# Reworking a nanobody against a Kiloniella methyltransferase, step by step

The target is a class I SAM-dependent methyltransferase from Kiloniella, and the sequence shown may be one domain of it.

Target: MDEIKEQNNQGDNGPDKWCDEVALRYVEKYGEHPINRLTAEQAQLEKSDYVLDIGCGSGSALRAAGEIVTTGELIGVDPSPVMVRVSQEESLCHPAFPRMRFLLGGAEAIPLSCDQVTVAWAINTFHHWEDIPLGLSEVQRVLKSGGRFIVVEEVFEDRIGMTPESVLHHLKEAGFECLDHYKTVADGAKMDVLTFRNLKI

The binder is a nanobody, numbered here sequentially along the chain rather than by an antibody scheme.

Starting design, the first baseline: QVQLQESGGGLVQPGGSLRLSCAASGDISDLERMGWYRQSPGKQRELVATILNDGYALHVYSVKGRFTISRENAKNAWYLQMNSLKPEDTGVYYCHAIFIFGPDSWGQGTQVTVSS

Co-folded model of the target and the binder:
Amino acid sequence: MDEIKEQNNQGDNGPDKWCDEVALRYVEKYGEHPINRLTAEQAQLEKSDYVLDIGCGSGSALRAAGEIVTTGELIGVDPSPVMVRVSQEESLCHPAFPRMRFLLGGAEAIPLSCDQVTVAWAINTFHHWEDIPLGLSEVQRVLKSGGRFIVVEEVFEDRIGMTPESVLHHLKEAGFECLDHYKTVADGAKMDVLTFRNLKI
Amino acid sequence: QVQLQESGGGLVQPGGSLRLSCAASGDISDLERMGWYRQSPGKQRELVATILNDGYALHVYSVKGRFTISRENAKNAWYLQMNSLKPEDTGVYYCHAIFIFGPDSWGQGTQVTVSS
Repeated sequence: MDEIKEQNNQGDNGPDKWCDEVALRYVEKYGEHPINRLTAEQAQLEKSDYVLDIGCGSGSALRAAGEIVTTGELIGVDPSPVMVRVSQEESLCHPAFPRMRFLLGGAEAIPLSCDQVTVAWAINTFHHWEDIPLGLSEVQRVLKSGGRFIVVEEVFEDRIGMTPESVLHHLKEAGFECLDHYKTVADGAKMDVLTFRNLKI
Repeated sequence: QVQLQESGGGLVQPGGSLRLSCAASGDISDLERMGWYRQSPGKQRELVATILNDGYALHVYSVKGRFTISRENAKNAWYLQMNSLKPEDTGVYYCHAIFIFGPDSWGQGTQVTVSS
């Protein structure tokens, strides 16, 4: 840890913070998982998509999506106030920052309007939802009709947690249609990627 | 649709100061953040500083300690105080508002020229 970084952060009680130093400290402590970039790259995004990252963490997947989405928008929601702040700080110098928003909220109460986004995803966060039916009704509400919802989970059949079959069951019960399911590897971890279409009228 | 109007640009010598103002008209109740960007000749528009709706301010490294973004809620106005200006600070400065629900808004820009 850099002593200069901590000194500058601790001594500044004004309206501004040291953006580069704060961002470096948070990246050092939290790191980034390559599944975030891989998900954005494989999501078949269009330049005009409005992308929602549910449980966005440091904003890594949205930063990767920002390289593809050039006329649409990038929206992150996270229930942790610390993560909402970190995502803004880590994205401050990213070229897509003018098209990004980072909001406090959870899947069960997404702070967006109906039909506001075209693609949404939950990367390793779906298994944390306390009320999955409610969260899915919120996703369906904010996602346009025919929009896509992508669930990514590091799940193996011999482990406790969210299996592809469980994800499929929840999504079908909530009124989504499964479009695709494939496996991928990110940083040595096996991931299931499931893509759904919102059947909302 | 929120409209933004910048003012306060001008010609100044190196080491001088300017204060830019951005006034918003319309409903800003769902504002997520306000920012100042600049565009130097032949370059892309780049962030200078941003201030979140709760008053949390961030500045890029190249202006840290010299520029301060602030807001005055009673007037729907935001400011960029620019001190110790350098020739590389020359450019058109734009204010930018991002909203939770509506489209973002850009001002039309104000020219800042730092020249001996």

The structures and the binding verdicts below are all computed, and none has been measured.

## L52G

Problem: Leu52 sits in CDR2 of the nanobody. Is binding impaired by L52G?

Solution: Yes, badly impaired, according to the prediction. In the baseline, binder Leu52 packs against the target's Gln88. With glycine there, the model no longer settles on a trustworthy placement for the nanobody. A likely reason is that glycine has no side chain to fill the space against Gln88. The starting design remains the baseline.

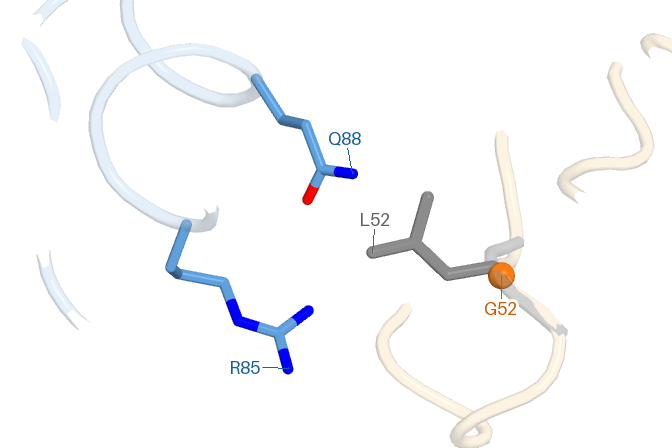
Close-up of L52G laid onto the earlier pose, with the old side chain in gray, the new residue in orange, and the target's Arg85 and Gln88 in blue. Here and below, any dashes link polar atoms that lie close in one sampled model; only those that persist from model to model count as bonds in the text.

## E32L + G102P

Problem: Residue 32 is in CDR1 and residue 102 is in CDR3. I only have budget for variants that improve binding. Does E32L + G102P qualify?

Solution: It qualifies; predicted binding goes up. Binder Glu32 hydrogen-bonds to the target's Gln88 and to the backbone of its Phe102, and packs on its Arg101. Leu32 gives up both hydrogen bonds, keeps Arg101 and adds the target's Leu103. Gly102 has almost no contact with the target, while Pro102 packs on target Glu73 and Arg101. The pose shifts, and binder Ile98 loses its packing on target Pro98. The gain may come from nonpolar surface at both positions, though the pair can't be split. Both mutations join the baseline.

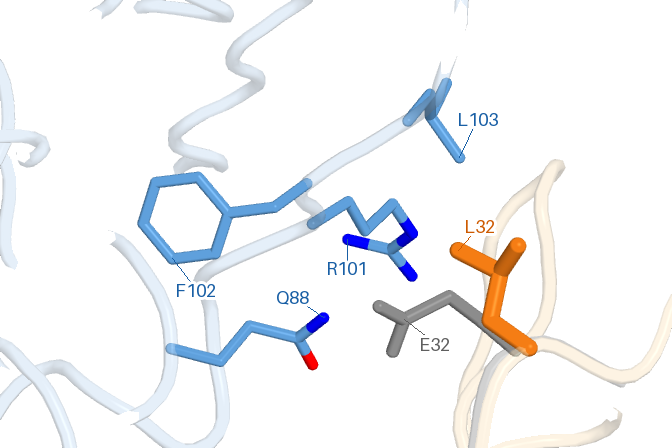
Close-up of E32L with the target's Gln88, Arg101, Phe102 and Leu103.

## R33P + L52N + D104E

Problem: This step touches all three loops: Arg33 in CDR1, Leu52 in CDR2 and Asp104 in CDR3. Should R33P + L52N + D104E be considered a gain-of-binding variant?

Solution: No, it loses binding, and by a wide margin in the prediction. Binder Arg33 hydrogen-bonds to the backbone of the target's Phe97 and Met100 and packs on Phe97. Leu52 packs on target Gln88, and Asp104 lies close to target Pro98 and Arg101 without much contact. None of the replacements can be read in detail, because the variant has no reliable modelled placement. Proline can't replace arginine's charge or its hydrogen bonds, which may be part of the trouble, but the three mutations are not separated. The baseline stands.

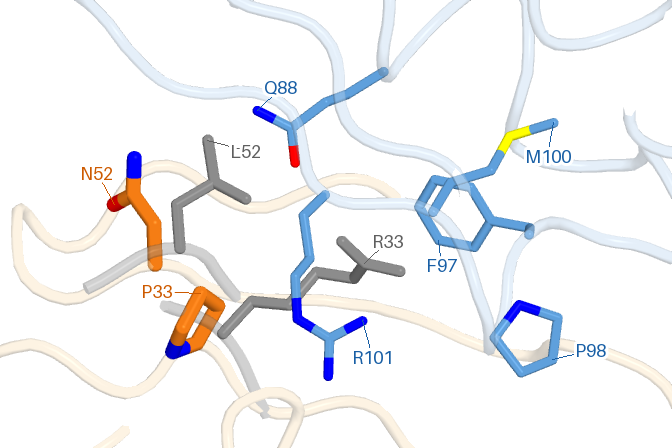
Close-up of R33P and L52N laid onto the earlier pose, with the target's Gln88, Phe97, Pro98, Met100 and Arg101.

## F99Q

Problem: Phe99 is in the middle of CDR3. Does F99Q help or hurt?

Solution: It hurts; the prediction is plainly worse. Yet the contacts hardly register the change. Phe99 meets the target through a backbone hydrogen bond to Arg101, and Gln99 keeps that bond. Binder Ile100 even adds a backbone hydrogen bond to the same arginine. So the listed contacts don't explain the loss. Swapping a nonpolar aromatic ring for a polar amide may suit the loop itself less well, but that is a guess. Phe99 stays in the baseline.

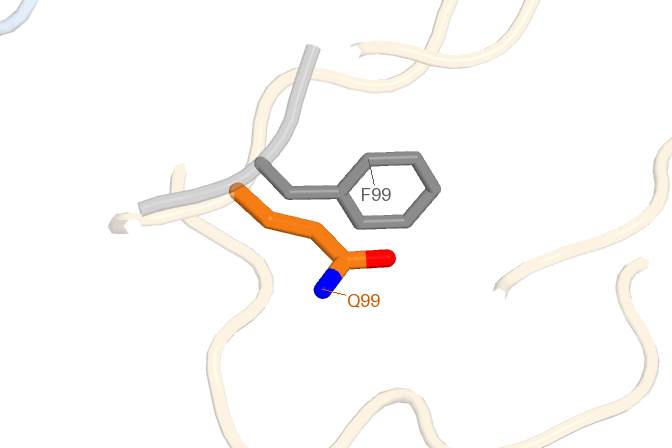
Close-up of F99Q, where no target residue is close enough to be drawn.

## R33K + L52V + L58H

Problem: Arg33 is in CDR1; Leu52 and Leu58 are both in CDR2. I'd be very thankful if you could tell me whether the R33K + L52V + L58H variant loses or gains affinity relative to the baseline.

Solution: It loses affinity, heavily, in the prediction. The baseline has Arg33 bonded to the backbone of target Phe97 and Met100, Leu52 against target Gln88, and Leu58 against target Glu89 and Leu92. The model finds no dependable placement for the variant, so the new contacts can't be judged. Histidine is more polar than leucine and may fit poorly beside Leu92, but any of the three mutations could be responsible. The baseline is unchanged.

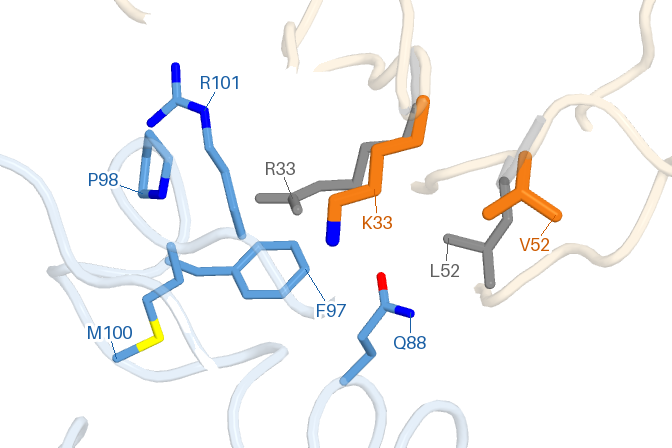
Close-up of R33K and L52V laid onto the earlier pose, with the target's Gln88, Phe97, Pro98, Met100 and Arg101.

## L52E + H59Y + D104N

Problem: Residues 52 and 59 belong to CDR2, and residue 104 to CDR3. Will L52E + H59Y + D104N let the binder engage the target more strongly?

Solution: Yes, more strongly, the prediction says. Binder Leu52 only packs on the target's Gln88; Glu52 packs there and hydrogen-bonds to it as well. Asp104 has little contact, whereas Asn104 hydrogen-bonds to target Glu73 and Arg101. Residue 59 stays at the margin near target Leu92 with either side chain. Binder Ile98 also picks up packing on target Arg99. A plausible reason is that polar side chains now meet polar partners, though the three mutations share the credit. All three enter the baseline.

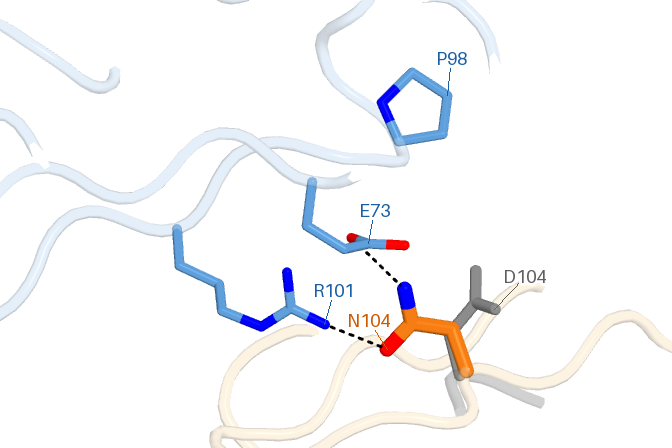
Close-up of D104N with the target's Glu73, Pro98 and Arg101.

## L32M + F99W

Problem: Leu32 is the CDR1 residue introduced earlier, and Phe99 is in CDR3. Is binding impaired by L32M + F99W?

Solution: Yes, strongly impaired in the prediction. Binder Leu32 packs on the target's Arg101 and Leu103, and Met32 keeps only Leu103. Trp99 retains the backbone hydrogen bond to Arg101 that Phe99 makes. The pose shifts, and binder Ile98 loses target Arg99. Tryptophan is larger than phenylalanine and may not fit the same space, but the pair leaves the cause open. The baseline holds.

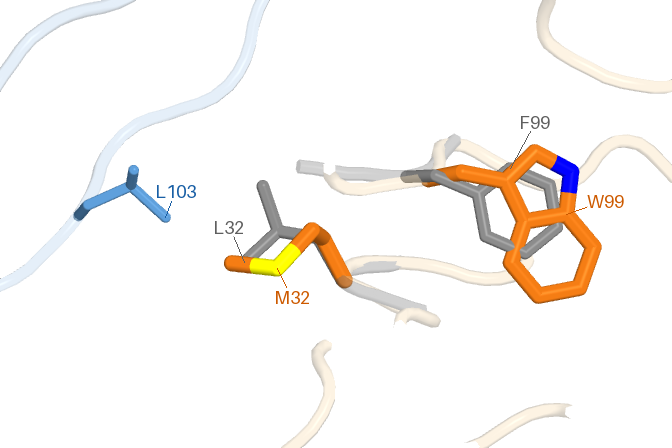
Close-up of L32M and F99W, the old binder laid onto the new pose, with the target's Leu103.

## Y56F + N104P

Problem: Tyr56 is in CDR2 and Asn104 in CDR3. I only have budget for variants that improve binding. Does Y56F + N104P qualify?

Solution: It doesn't; predicted binding is flat. Binder Tyr56 packs on the target's Arg85 and Glu89 and hydrogen-bonds to Glu89. Phe56 loses that bond, keeps the packing and adds target Cys19. Pro104 gives up Asn104's hydrogen bonds to target Glu73 and Arg101 but packs on Glu73. The pose shifts: His96 and Pro102 of the binder gain hydrogen bonds, to the backbone of target Pro98 and to Arg101, while Phe101 loses target Gln116. Losses and gains may roughly cancel. Neither mutation is carried forward.

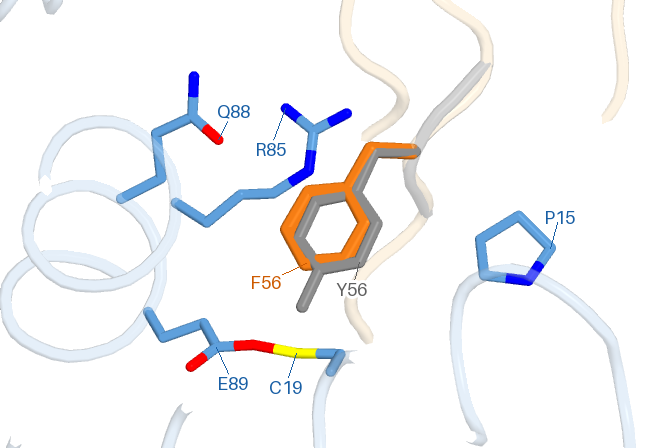
Close-up of Y56F, the old binder laid onto the new pose, with the target's Pro15, Cys19, Arg85, Gln88 and Glu89.

## R33I + N104D

Problem: Arg33 is in CDR1 and Asn104 in CDR3. Should R33I + N104D be considered a gain-of-binding variant?

Solution: No, it loses binding, with a large predicted drop. At stake are binder Arg33's hydrogen bonds to the backbone of target Phe97 and Met100, and Asn104's to target Glu73 and Arg101. The variant has no placement the model can stand behind. Isoleucine can't form arginine's side-chain hydrogen bonds, and aspartate puts a negative charge near Glu73; either could contribute. The baseline keeps Arg33 and Asn104.

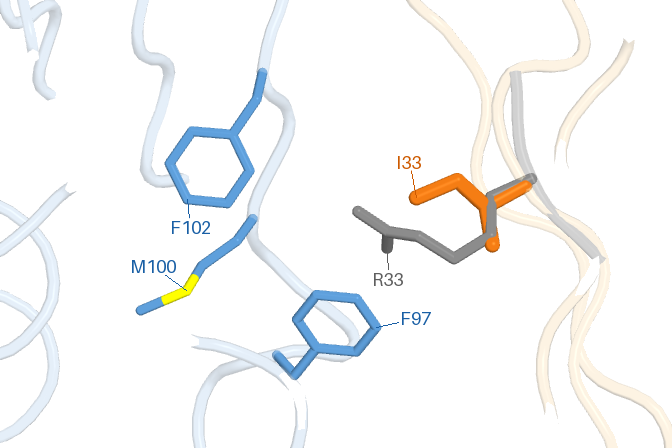
Close-up of R33I laid onto the earlier pose, with the target's Phe97, Met100 and Phe102.

## L32I + Y59V

Problem: Leu32 is in CDR1 and Tyr59 at the end of CDR2. Does L32I + Y59V help or hurt?

Solution: It hurts, and the predicted loss is large. Ile32 still packs on the target's Arg101 and Leu103, just as Leu32 does. Tyr59 sits near target Leu92, while Val59 ends up near Ile4, Lys5 and Gln7, with little contact in either case. As the pose shifts, binder Thr50 gains target Phe97, Leu58 loses Gln88, and Ile98 trades Arg99 for Pro98. These modest exchanges don't account for so large a drop. The baseline is kept.

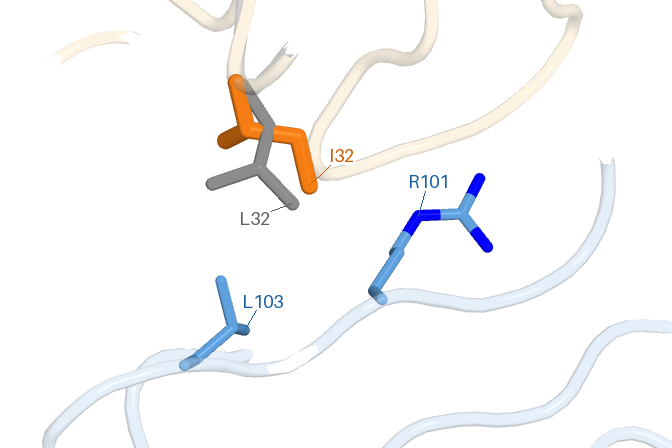
Close-up of L32I, the old binder laid onto the new pose, with the target's Arg101 and Leu103.

## I98L

Problem: Ile98 is a nonpolar CDR3 residue. I'd be very thankful if you could tell me whether the I98L variant loses or gains affinity relative to the baseline.

Solution: It gains affinity in the prediction. Binder Ile98 packs on the target's Arg99 and Arg101, and Leu98 packs on Arg101 alone. A shorter contact list with a better verdict means the contacts don't explain the result. Leucine has the same size and nonpolar character but a different shape, which may suit this spot better. As the only change, I98L earns the credit and joins the baseline.

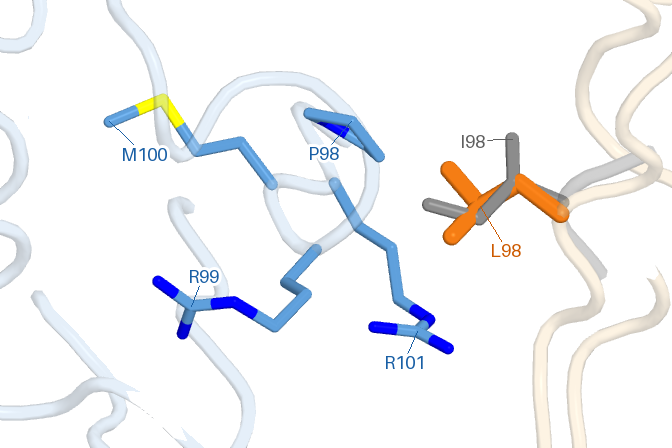
Close-up of I98L with the target's Pro98, Arg99, Met100 and Arg101.

## L98Y + F99Y

Problem: Leu98 and Phe99 are neighbors in CDR3. Will L98Y + F99Y let the binder engage the target more strongly?

Solution: No, far less strongly, by the prediction. In the baseline, binder Leu98 packs on the target's Arg101 and Phe99 makes its backbone hydrogen bond to the same residue. With two tyrosines, the modelled placement can't be relied on. Tyr98 is bulkier than leucine, and each tyrosine brings a polar hydroxyl, so crowding or polarity may be to blame. The pair doesn't show which residue matters more. The baseline stays.

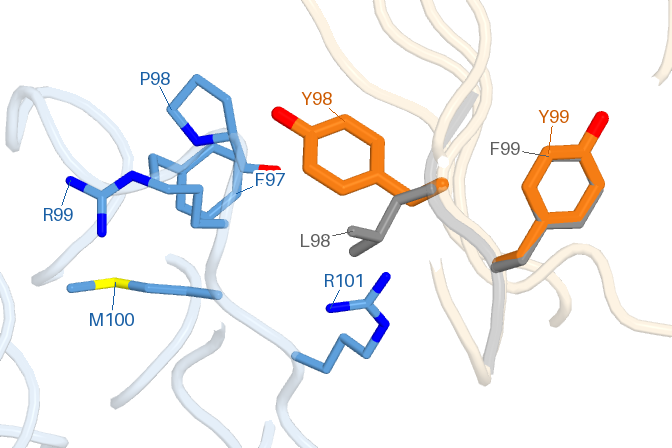
Close-up of L98Y and F99Y with the target's Phe97, Pro98, Arg99, Met100 and Arg101.

## Y56W + F101M

Problem: Tyr56 is in CDR2 and Phe101 in CDR3. Is binding impaired by Y56W + F101M?

Solution: No, it's preserved; the prediction is about level. Binder Tyr56 packs on the target's Arg85 and hydrogen-bonds to Glu89. Trp56 loses the hydrogen bond but packs on Arg85, Gln88 and Glu89. Phe101 packs on target Ser113 and Gln116, and Met101 keeps only Gln116. The broader aromatic surface at 56 may offset what is lost. With no gain, the baseline isn't replaced.

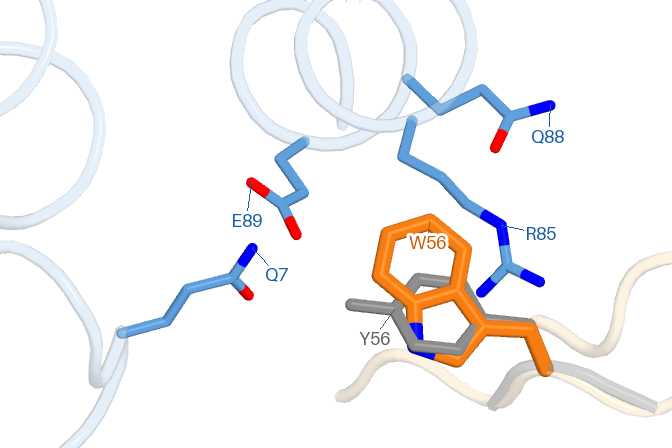
Close-up of Y56W, the old binder laid onto the new pose, with the target's Gln7, Arg85, Gln88 and Glu89.

## Y59W

Problem: Tyr59 is the CDR2 residue near the target's Leu92. I only have budget for variants that improve binding. Does Y59W qualify?

Solution: It doesn't; predicted binding is flat. Tyr59 and Trp59 both come near target Leu92 without packing firmly on it, although the pose shifts somewhat. A side chain with so little contact probably has little influence when one large aromatic replaces another. Tyr59 stays in the baseline.

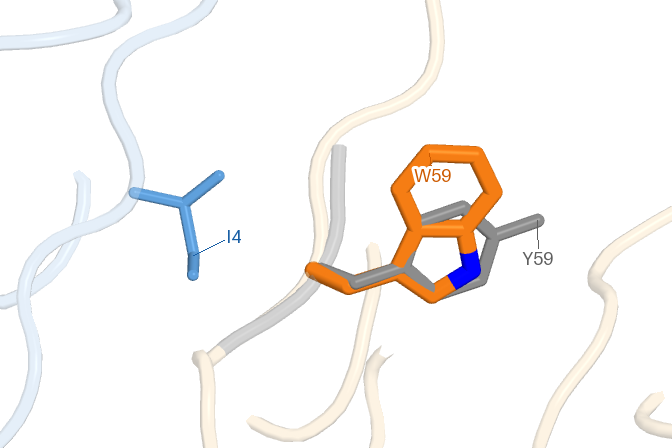
Close-up of Y59W, the old binder laid onto the new pose, with the target's Ile4.

## R33I

Problem: Here Arg33 in CDR1 changes alone. Should R33I be considered a gain-of-binding variant?

Solution: No, it loses binding, and the predicted loss is large. Ile33 still packs on the target's Phe97 but loses the hydrogen bonds to the backbone of Phe97 and Met100. The pose shifts, and other binder contacts go too: Leu32 with target Arg101, Glu52 with Gln88, and the salt bridge from Asp54 to Arg85. New hydrogen bonds from His96 and Asn104 to the backbone of target Pro98 don't make up for it. Losing arginine's hydrogen bonds is the likeliest cause, and Arg33 remains in the baseline.

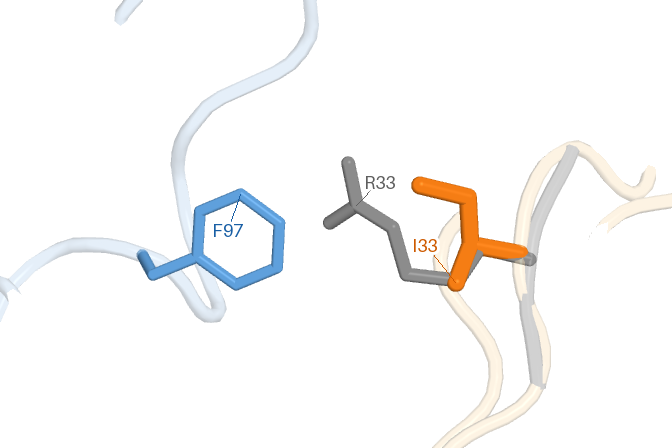
Close-up of R33I, the old binder laid onto the new pose, with the target's Phe97.

## L58M + Y59L + L98N

Problem: Leu58 and Tyr59 are in CDR2, and Leu98 is in CDR3. Does L58M + Y59L + L98N help or hurt?

Solution: It hurts; the prediction is plainly worse. Binder Leu58 packs on the target's Gln88, Glu89 and Leu92, and Met58 loses Gln88. Leu59 has no steady contact. Asn98 swaps Leu98's packing on Arg101 for hydrogen bonds to the backbone of target Pro98 and Met100. The pose shifts, costing Ile100 its backbone hydrogen bond to Arg101 and Phe101 its packing on Gln116, while Pro102 trades Glu73 for Gln116. The new polar contacts may not repay the lost packing, but no single mutation can be blamed. The baseline stands.

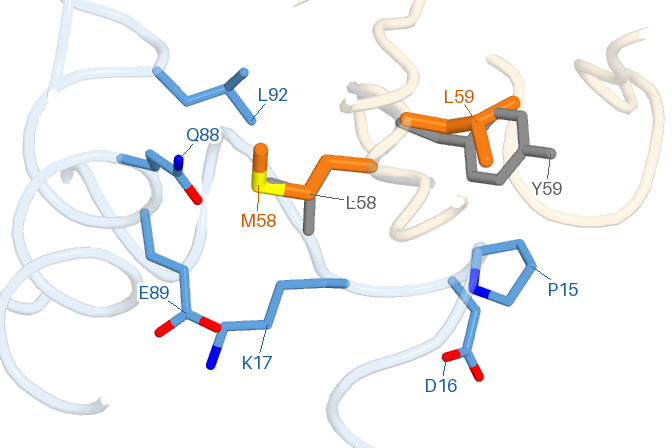
Close-up of L58M and Y59L, the old binder laid onto the new pose, with the target's Pro15, Asp16, Lys17, Gln88, Glu89 and Leu92.

## The final design

The baseline after I98L is the overall best. It carries E32L, L52E, H59Y, I98L, G102P and D104N, and is predicted to bind far better than the starting design.

Final design: QVQLQESGGGLVQPGGSLRLSCAASGDISDLLRMGWYRQSPGKQRELVATIENDGYALYVYSVKGRFTISRENAKNAWYLQMNSLKPEDTGVYYCHALFIFPPNSWGQGTQVTVSS

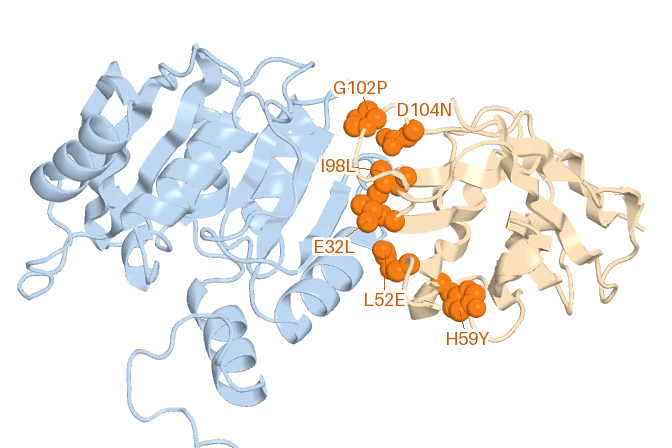
The whole final complex, with the target in pale blue, the binder in pale orange, and the side chains that differ from the start as orange spheres.

## What this target wants from a binder

The predictions favor arginine at 33, where its side chain reaches the backbone of target Phe97 and Met100. Isoleucine alone costs a great deal there, and proline and lysine appear only in failing combinations.

Around target Arg101 and Leu103, they favor leucine at 32 and 98. Leu98 is supported by a mutation tested alone; Leu32 arrived with Pro102. Methionine or isoleucine at 32, and tyrosine or asparagine at 98, all sit in losing groups. Phenylalanine is the safe choice at 99: glutamine loses on its own, and tryptophan and tyrosine lose in company, for reasons the contacts don't reveal.

Facing target Gln88, position 52 needs a real side chain. Glycine fails alone, and glutamate belongs to a winning trio. Nearby, an aromatic at 56 suits Arg85 and Glu89, with phenylalanine and tryptophan tolerated in pairs. Leucine at 58 is best left alone, since both variants containing a change there do worse. Position 59 accepts tyrosine or tryptophan equally.

By target Glu73, Pro102 and Asn104 both came in with winning groups. Proline at 104 is tolerated alongside Y56F, while aspartate and glutamate there have the weaker record, always in company. Above all, the predictions advise against disturbing Arg33, emptying position 52 or making Phe99 polar.